The target was an F-box domain-containing protein from Panagrolaimus: MSNPRTFVRVPLSDFPTDVLKWIKINANPKMLFKLMKCCKYFQDFPEFPFFVVKQFCTIEHWFFETLDGKFLTYKGEQEFEKINKNLWITDILAINGQANIFSSVFPKIAVCEARKLSFSCQKLSFDEFKFLTCSGNVKYLDITKTFINHENGDPVYIDSILKCVPNVEIFKW

The starting binder was an antibody Fv: VH: QVQLLESGAELARPGASVKLSCKASGYTNTFAWVQWVRQRPGQGLEWIGAILLADGYTRYSQKFKGKATLTADTSSSTASMQLSSLASEDSAVYYCARSFHLLDYWGQGTSVTVSS VL: DIQMTQSPSSLSASLGGKVTITCKANQDINNNLAWYQHKPGKGPRLLIYYASSLQSGISSRFSGSGSGRDYSFSISNLEPEDAATYYCLQASNAPRTFGGGTKLEIK

Predicted starting complex, target first:
Amino acid sequence: MSNPRTFVRVPLSDFPTDVLKWIKINANPKMLFKLMKCCKYFQDFPEFPFFVVKQFCTIEHWFFETLDGKFLTYKGEQEFEKINKNLWITDILAINGQANIFSSVFPKIAVCEARKLSFSCQKLSFDEFKFLTCSGNVKYLDITKTFINHENGDPVYIDSILKCVPNVEIFKW
Amino acid sequence: QVQLLESGAELARPGASVKLSCKASGYTNTFAWVQWVRQRPGQGLEWIGAILLADGYTRYSQKFKGKATLTADTSSSTASMQLSSLASEDSAVYYCARSFHLLDYWGQGTSVTVSS
Amino acid sequence: DIQMTQSPSSLSASLGGKVTITCKANQDINNNLAWYQHKPGKGPRLLIYYASSLQSGISSRFSGSGSGRDYSFSISNLEPEDAATYYCLQASNAPRTFGGGTKLEIK
Repeated sequence: MSNPRTFVRVPLSDFPTDVLKWIKINANPKMLFKLMKCCKYFQDFPEFPFFVVKQFCTIEHWFFETLDGKFLTYKGEQEFEKINKNLWITDILAINGQANIFSSVFPKIAVCEARKLSFSCQKLSFDEFKFLTCSGNVKYLDITKTFINHENGDPVYIDSILKCVPNVEIFKW
Repeated sequence: QVQLLESGAELARPGASVKLSCKASGYTNTFAWVQWVRQRPGQGLEWIGAILLADGYTRYSQKFKGKATLTADTSSSTASMQLSSLASEDSAVYYCARSFHLLDYWGQGTSVTVSS
Repeated sequence: DIQMTQSPSSLSASLGGKVTITCKANQDINNNLAWYQHKPGKGPRLLIYYASSLQSGISSRFSGSGSGRDYSFSISNLEPEDAATYYCLQASNAPRTFGGGTKLEIK
């Protein structure tokens, strides 16, 4: 058991059974995110579709840090592909150590609220970058040796990148 | 390869403070932790704490809060640990190690001797 | 905190032999366990990570196994250079904690 005893009372709580069933089947990520912030029942529910982590890093070893502070280590992309749940990243996303692996990682990211983003030797589209930065939470951005281009291949200039990270405090490029 | 260059041995009197340094070379990604571990004579390894080189964020073992203070100079890739109010039980070899998750590379150790 | 119980605390073995060292955690650490070699005057050296994965540049004479709470480390075809103290480390939870160490002597 990964949660030692989070006292969530939602099964004995205010939601009618029909509403809970509808939420389990139909809620989109934004709705689930709001419910998760309001009620821990949805974090602990067995059918919850997200793997919520504080950090995901590919530097030297592929690993996650869970919300309860545990680390889960993987040997690389092959073992990462076996993960059935989409990722919800709350603090750190670091894709480093191996060039050009971003395209295999990005499809598994459903929600990115990271405050620290670090990409080294990667290629991203501007749409992908906007998705990863849309929370407005990014305070640390390192895109050293990383290319961000429009889908058509046109370059994205630094002013457009900075507009995506209005609260950045440390920027490396 | 990654190298960690530690400051030299220290001899101190009880009640004094010492500052140990650890300079990382051979890698360029400042999104790394420098972790500190000590070994007292005849004993095993004890984790003290860690500092993120990128922004100086620290984590401490509860045992070492108030004893150890970690700082970082991002421009030189140097982490430092200050040990305060030294006592004889603080005599040990102190290691720094670079980490993203595991303590992959270690320094050679810095000896601190506290004598009356 | 996660406690790591490492056994034995010391052992002696002959050249060319095999030794096995164990670490037991007081809770599940999900293979987040590493093994280190430590020689006097040097920093520890990472040998095995993720319970069974061999670190780059380390001889295949070293191996690790286990899961859950119970982990083992072995050295085969012992060489004189294997005389050292060996430690396990759990990296599942902060604070990171080491086993008590195993001093290996080669006869």

Binder residues are marked HC (heavy chain) or LC (light chain), and unmarked residues belong to the target. Numbering is sequential along each chain, not by an antibody scheme. All structures and binding effects here were inferred by computation, not observed.

The site lay mostly on strands. In the starting design, HC Phe31 rested on a patch formed by Ile92, Ala94, Lys116 and Tyr140. CDR-H3 met Ile59, Glu60, His61, Phe63 and Phe71, while the light chain ran along the strand from Lys70 to Thr73. Salt bridges joined HC Asp55 to Lys116, HC Arg59 to Glu65, and HC Arg98 to Glu60.

## Variant 1: HC 55, LC 28 and LC 55

The first variant combined HC Asp55 to Glu, LC Asp28 to Ile and LC Gln55 to Tyr. HC Asp55 had paired with Lys116, while the light-chain residues had only grazed Lys70 and His61, respectively.

This variant was predicted to lose affinity, and the starting design remained the current lead. No reliable pose emerged. The longer glutamate may have fitted the salt bridge poorly, but its effect could not be separated from the others.

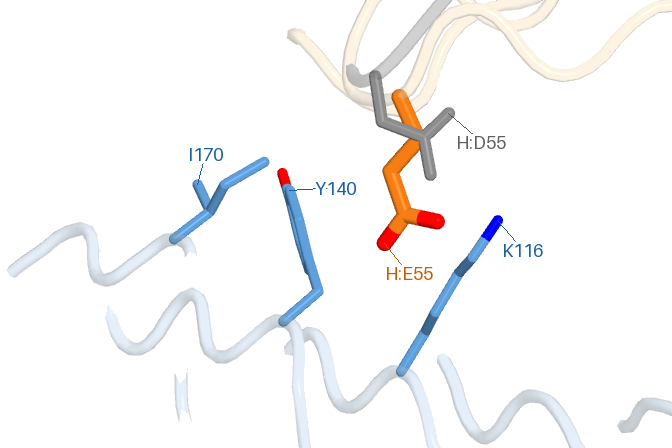
HC Asp55 to Glu, overlaid on the earlier pose near Lys116, Tyr140 and Ile170, with the old side chain gray, the new one orange and target residues blue. These views use one predicted model apiece and draw its polar contacts as dashes; the text follows the consensus of the predictions, so the two can differ.

## Variant 2: HC 99

HC Ser99 to Gly changed a CDR-H3 residue that had no lasting contact with the target.

The model suggested that the replacement enhanced recognition, and it became the current lead. Glycine made no steady contact either, but HC Phe100 moved from Glu60 to Phe63, HC Phe31 reached Ser118, and LC Asn32 stopped packing against Phe71. Glycine permits backbone angles that other residues resist, so it may have let the loop settle differently.

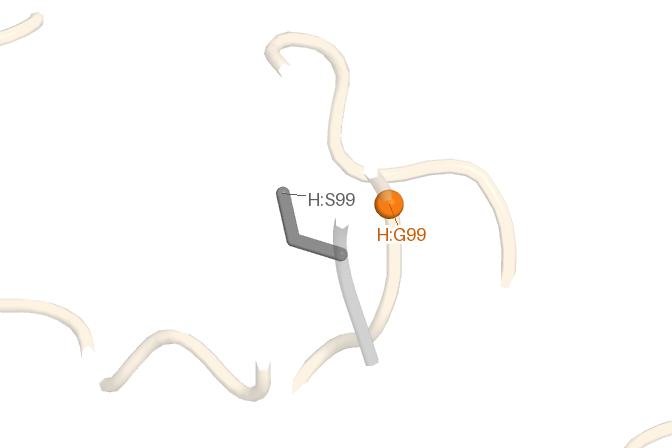
HC Ser99 to Gly, with no target residue near enough to draw.

## Variant 3: HC 100, LC 32 and LC 50

HC Phe100 to Tyr came with LC Asn32 to Lys and LC Tyr50 to Asn. HC Phe100 had lain against Cys57 and Phe63, LC Asn32 had hydrogen-bonded to Thr73, and LC Tyr50 had covered Thr73 and Lys75.

According to the model, the set likely diminished binding greatly, and it was dropped. The binder could not be placed with confidence. A hydroxyl among nonpolar neighbours, a new positive charge and a lost ring were all plausible costs.

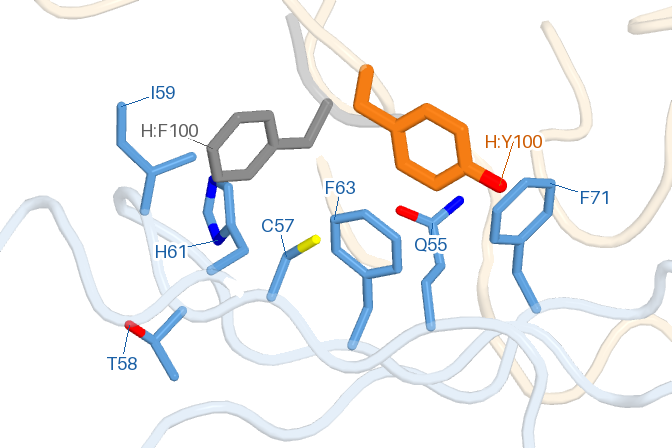
HC Phe100 to Tyr, overlaid on the earlier pose near Cys57, Ile59, Phe63 and Phe71.

## Variant 4: HC 57, 59 and 101

The replacements were HC Tyr57 to Glu, HC Arg59 to Gly and HC His101 to Arg. The tyrosine had brushed Asp91 and Lys116, the arginine had paired with Glu65, and the histidine had touched Phe63 and hydrogen-bonded to Thr73.

The predicted interaction was much weakened, so the current lead stood. With no dependable pose, the cause stayed uncertain, although glycine could not have kept the salt bridge and arginine may have been too long for the histidine's place.

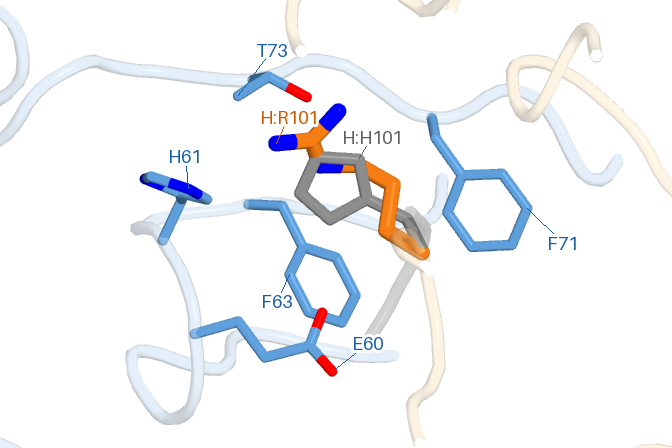
HC His101 to Arg near His61, Phe63, Phe71 and Thr73.

## Variant 5: HC 31

HC Phe31 to Tyr added a hydroxyl to the CDR-H1 ring that sat on Ile92, Ala94, Ser118 and Tyr140.

This binder was computed to bind far more weakly than the current lead and was discarded. It gave no trustworthy pose, but the replacement was tested alone. Burying a hydroxyl without a partner costs its bonds to water, and this largely nonpolar patch probably lacked either the partner or the room.

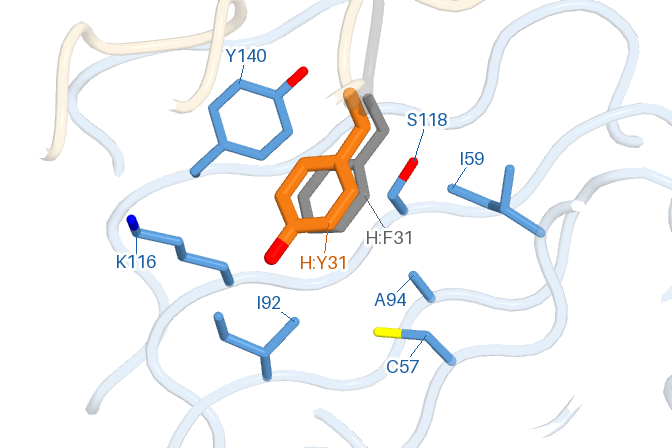
HC Phe31 to Tyr beside Ile92, Ala94, Ser118 and Tyr140.

## Variant 6: HC 31, HC 100 and LC 96

HC Phe31 to Thr and HC Phe100 to Val were joined by LC Arg96 to Val. The first ring had occupied the Ile92 patch, the second had met Cys57 and Phe63, and the arginine had just reached Phe71.

The variant was predicted to lose much affinity and was not kept. Its placement was unresolved. Short, branched side chains probably could not cover the surfaces that the rings had buried.

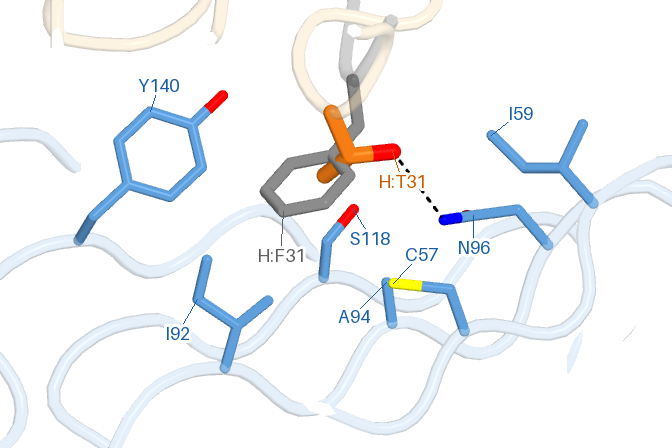
HC Phe31 to Thr beside Ile92, Ala94, Ser118 and Tyr140.

## Variant 7: HC 100, LC 49 and LC 91

HC Phe100 to Tyr returned, now with LC Tyr49 to Leu and LC Ala91 to Pro. HC Phe100 had contacted Cys57 and Phe63, the framework residue LC Tyr49 had leaned on His61, and LC Ala91 had skimmed Phe71.

The model suggested that these changes severely hindered recognition, leaving the current lead in place. No convincing complex was obtained. Proline might have distorted CDR-L3, but either aromatic replacement could also have been responsible.

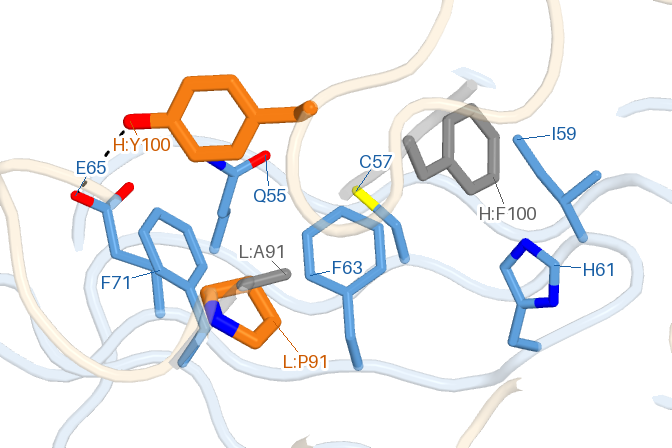
HC Phe100 to Tyr and LC Ala91 to Pro near Cys57, His61, Phe63 and Phe71.

## Variant 8: LC 32

LC Asn32 to Glu lengthened and charged a CDR-L1 side chain that had hydrogen-bonded to Thr73.

By the model's account, this likely enhanced binding, and it was carried forward. The glutamate lay along Phe71, Leu72 and Thr73 and hydrogen-bonded to both the backbone and side chain of Thr73. Its extra reach and its carboxylate, a good hydrogen-bond acceptor, apparently suited the donors on this strand.

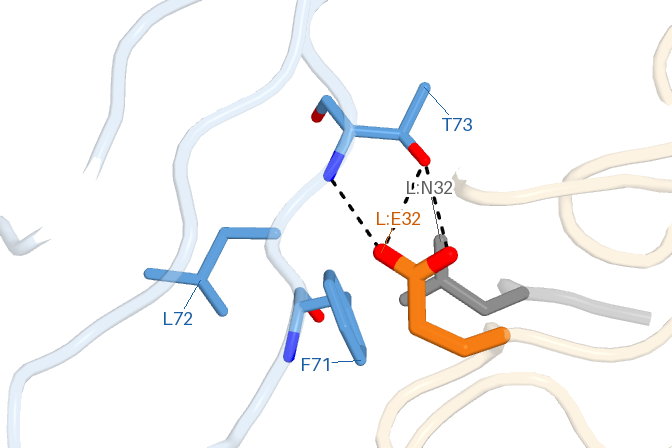
LC Asn32 to Glu beside Phe71, Leu72 and Thr73.

## Variant 9: HC 52, HC 98 and LC 50

This variant carried HC Leu52 to Glu, HC Arg98 to Val and LC Tyr50 to Trp. The leucine had touched Lys116, the arginine had paired with Glu60, and the tyrosine had rested on Thr73 and Lys75.

The modelled interaction was greatly weakened, and the set was dropped. HC Glu52 formed a salt bridge with Lys116, HC Asp55 gained one with Arg115, and LC Trp50 kept the old contacts. However, HC Val98 lost Glu60, HC Leu102 left His61, and HC Phe100 moved from Phe71 to Cys57 and Ile59. The disturbance of CDR-H3 may have outweighed the new charge pairs.

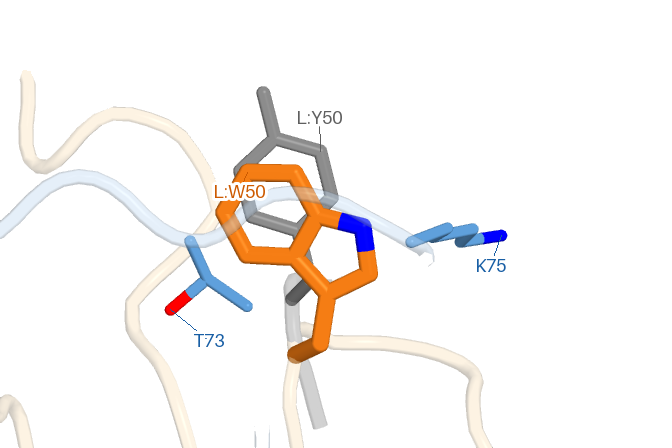
LC Tyr50 to Trp beside Thr73 and Lys75.

## Variant 10: HC 31, HC 104 and LC 32

HC Phe31 to Tyr was combined with HC Asp104 to Met and LC Glu32 to Gly. The ring had covered the Ile92 patch, the aspartate had sat near the like-charged Glu60, and the glutamate had held the strand at Thr73.

This binder was expected to bind far more weakly than the current lead and was set aside. No pose was credible. The tyrosine had already fared badly alone, and glycine removed the side chain bonded to Thr73, so any relief of repulsion was probably masked.

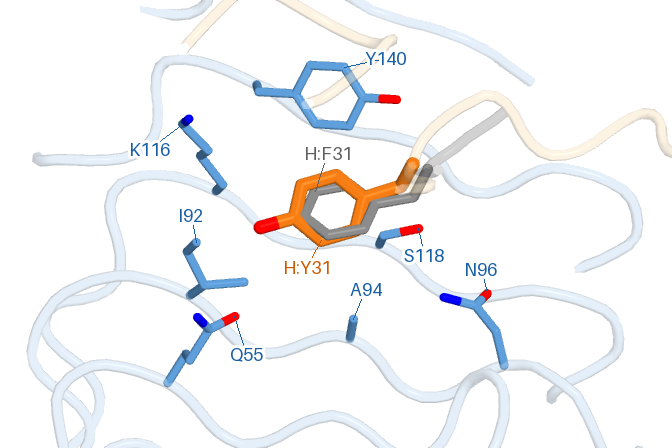
HC Phe31 to Tyr near Ile92, Ala94, Lys116 and Tyr140.

## Variant 11: LC 96

LC Arg96 to Trp changed a CDR-L3 residue that by now packed against Phe71.

The variant gained predicted affinity and became the current lead. Tryptophan kept the Phe71 contact, while LC Asn93 gained a hydrogen bond to the Gly69 backbone and HC Phe100 lost touch with Gln55 of the target. A broad, neutral indole probably suited Phe71 better than a charged group did.

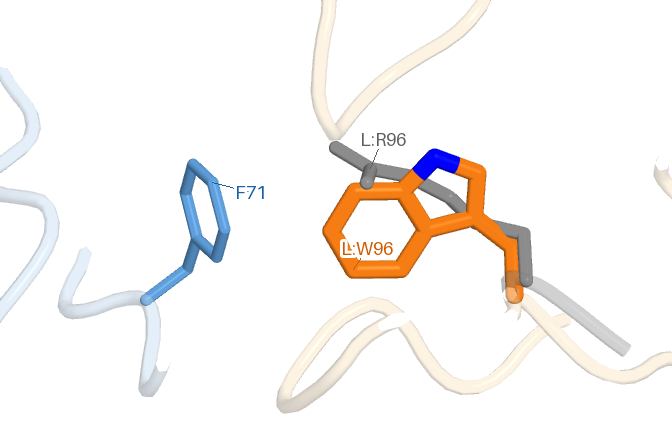
LC Arg96 to Trp beside Phe71.

## Variant 12: HC 29, LC 92 and LC 96

HC Asn29 to His and LC Ser92 to Phe accompanied the reversal LC Trp96 to Arg. The asparagine had hydrogen-bonded to Asn96, the serine had bonded backbone to backbone with Phe71, and the tryptophan had lain against Phe71.

The model suggested that recognition was essentially unaffected, and the current lead was retained. HC His29 touched Ile59 and Asn96, LC Arg96 still met Phe71, and LC Phe92 kept the backbone bond while adding contact with Lys70. That packing may have offset the loss of tryptophan.

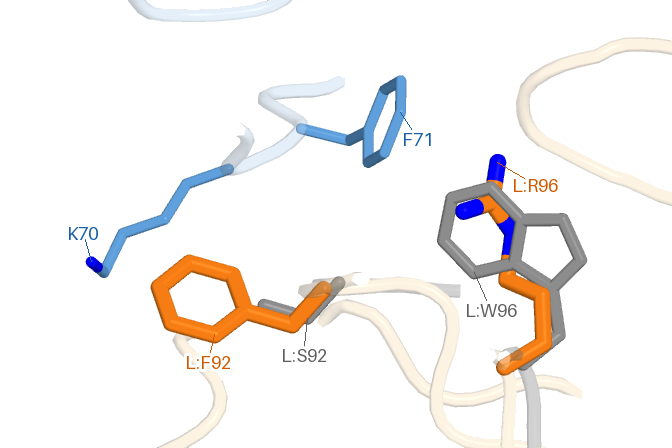
LC Ser92 to Phe and LC Trp96 to Arg beside Lys70 and Phe71.

## Variant 13: LC 92

LC Ser92 to Glu put a charge on the residue whose backbone paired with that of Phe71.

From what the model said, this likely diminished binding sharply, and it was not adopted. The binder shifted, LC Glu92 held no steady contact, and hydrogen bonds to Gly69, Asn96 and Lys172 disappeared. Nearby Lys70 might have seemed a natural partner, but the carboxylate apparently could not be accommodated with the backbones paired.

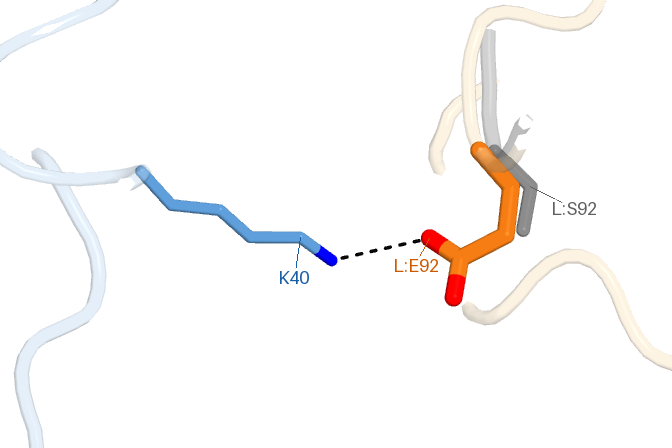
LC Ser92 to Glu near Lys40, with the old binder overlaid on the new pose.

## Variant 14: HC 104, LC 92 and LC 93

HC Asp104 to Ser came with LC Ser92 to Phe and LC Asn93 to Val. The aspartate had been close to Glu60, while the serine and asparagine had bonded to the backbones of Phe71 and Gly69, respectively.

The computed interaction was strengthened, and all three replacements entered the current lead. LC Phe92 preserved the backbone pairing and lay against Lys70, as did LC Val93, which gave up the Gly69 bond. HC Ser104 only grazed Glu60 and His61, and HC Tyr105 now packed against Glu60. Reduced repulsion and burial of the lysine's hydrocarbon stem could both have helped, though neither was isolated.

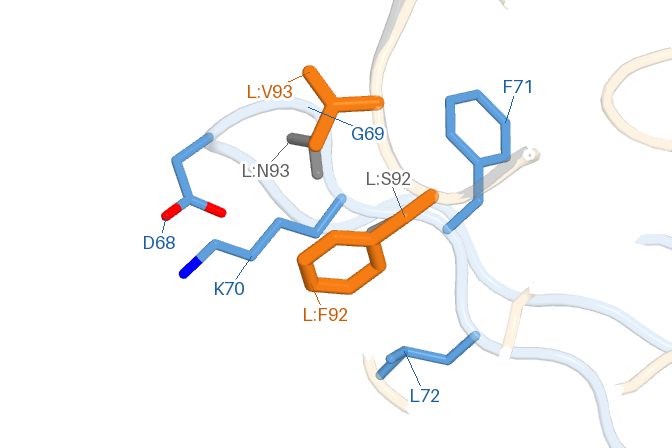
LC Ser92 to Phe and LC Asn93 to Val near Gly69, Lys70 and Phe71.

## Variant 15: HC 29

HC Asn29 to His was now made alone. The asparagine had hydrogen-bonded to Asn96 and touched Ser120.

This binder was predicted to bind about as strongly as the current lead, which stayed. Histidine rested on Asn96 and bonded to the Gly97 backbone, while HC Thr30 switched its hydrogen bond from Lys172 to Asp142. The exchanges seemed roughly to balance.

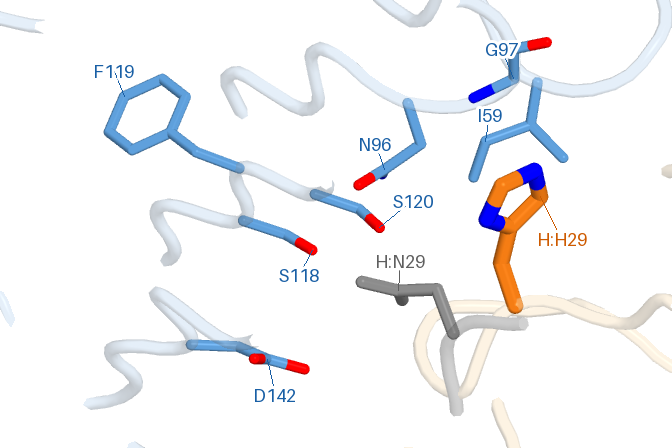
HC Asn29 to His near Asn96, Gly97, Ser120 and Asp142.

## Variant 16: LC 32

LC Glu32 to Lys reversed the charge of the residue that lay along Phe71 and Leu72 and hydrogen-bonded to Thr73.

The variant suffered a large loss of predicted affinity and was rejected. Lysine still touched Leu72 and Thr73 but made no hydrogen bonds there. HC His101 also lost its bond to Thr73, and HC Phe100 left Phe63. A lysine side chain cannot accept hydrogen bonds, which probably explained why it could not stand in for glutamate.

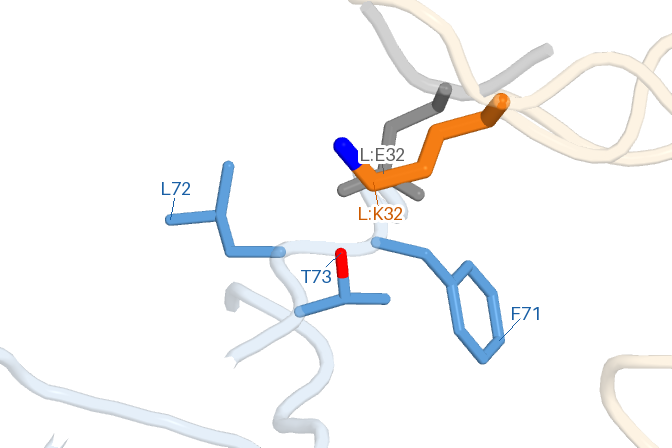
LC Glu32 to Lys beside Phe71, Leu72 and Thr73.

## Variant 17: HC 30

HC Thr30 to Leu replaced a CDR-H1 residue that had hydrogen-bonded to Lys172.

The model suggested little effect on recognition, and the current lead was unchanged. Leucine made only glancing contact with Lys172. The hydrogen bond was probably worth little, as is common where water can take a partner's place.

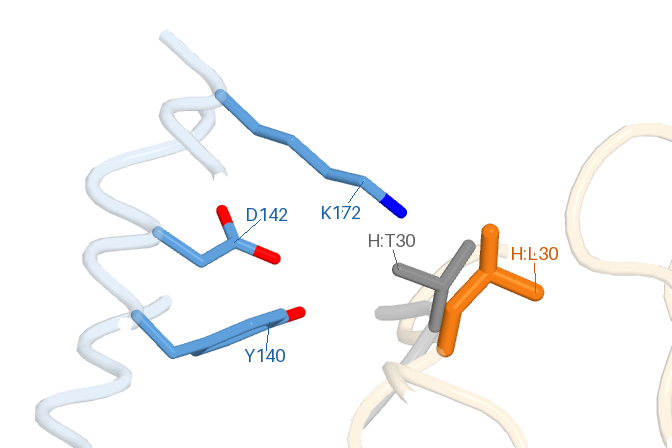
HC Thr30 to Leu near Tyr140, Asp142 and Lys172.

## The final design and the target's preferences

The best design overall was variant 14: VH: QVQLLESGAELARPGASVKLSCKASGYTNTFAWVQWVRQRPGQGLEWIGAILLADGYTRYSQKFKGKATLTADTSSSTASMQLSSLASEDSAVYYCARGFHLLSYWGQGTSVTVSS VL: DIQMTQSPSSLSASLGGKVTITCKANQDINNELAWYQHKPGKGPRLLIYYASSLQSGISSRFSGSGSGRDYSFSISNLEPEDAATYYCLQAFVAPWTFGGGTKLEIK

It carried HC Ser99 to Gly, HC Asp104 to Ser, LC Asn32 to Glu, LC Ser92 to Phe, LC Asn93 to Val and LC Arg96 to Trp. It was predicted to bind far better than the start, with a confidently modelled interface.

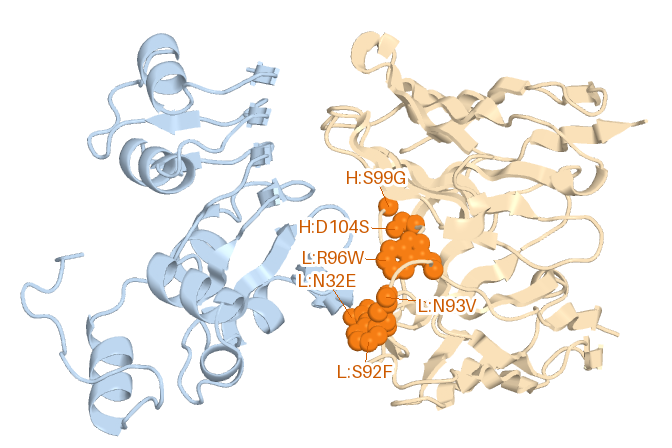
The final complex, with the target pale blue, the binder pale orange and side chains that differ from the start as orange spheres.

The predictions favored an aromatic centre: HC Phe31 on Ile92, Ala94 and Tyr140, HC Phe100 and HC His101 on Phe63 and Phe71, and LC Trp96 on Phe71, with a flexible glycine at HC 99. Along the strand from Lys70 to Thr73, they favored a long hydrogen-bond acceptor at LC 32 and intact backbone pairing at LC 92. Nonpolar side chains at LC 92 and LC 93 and a small neutral one at HC 104 were favored as a group. The salt bridges from HC Asp55, HC Arg59 and HC Arg98 remained in the best design, though none was tested alone, while HC 29 and HC 30 tolerated the changes tried.

The clearest things to avoid were tyrosine at HC 31, lysine at LC 32 and glutamate at LC 92, each enough by itself to cause a large predicted loss of binding.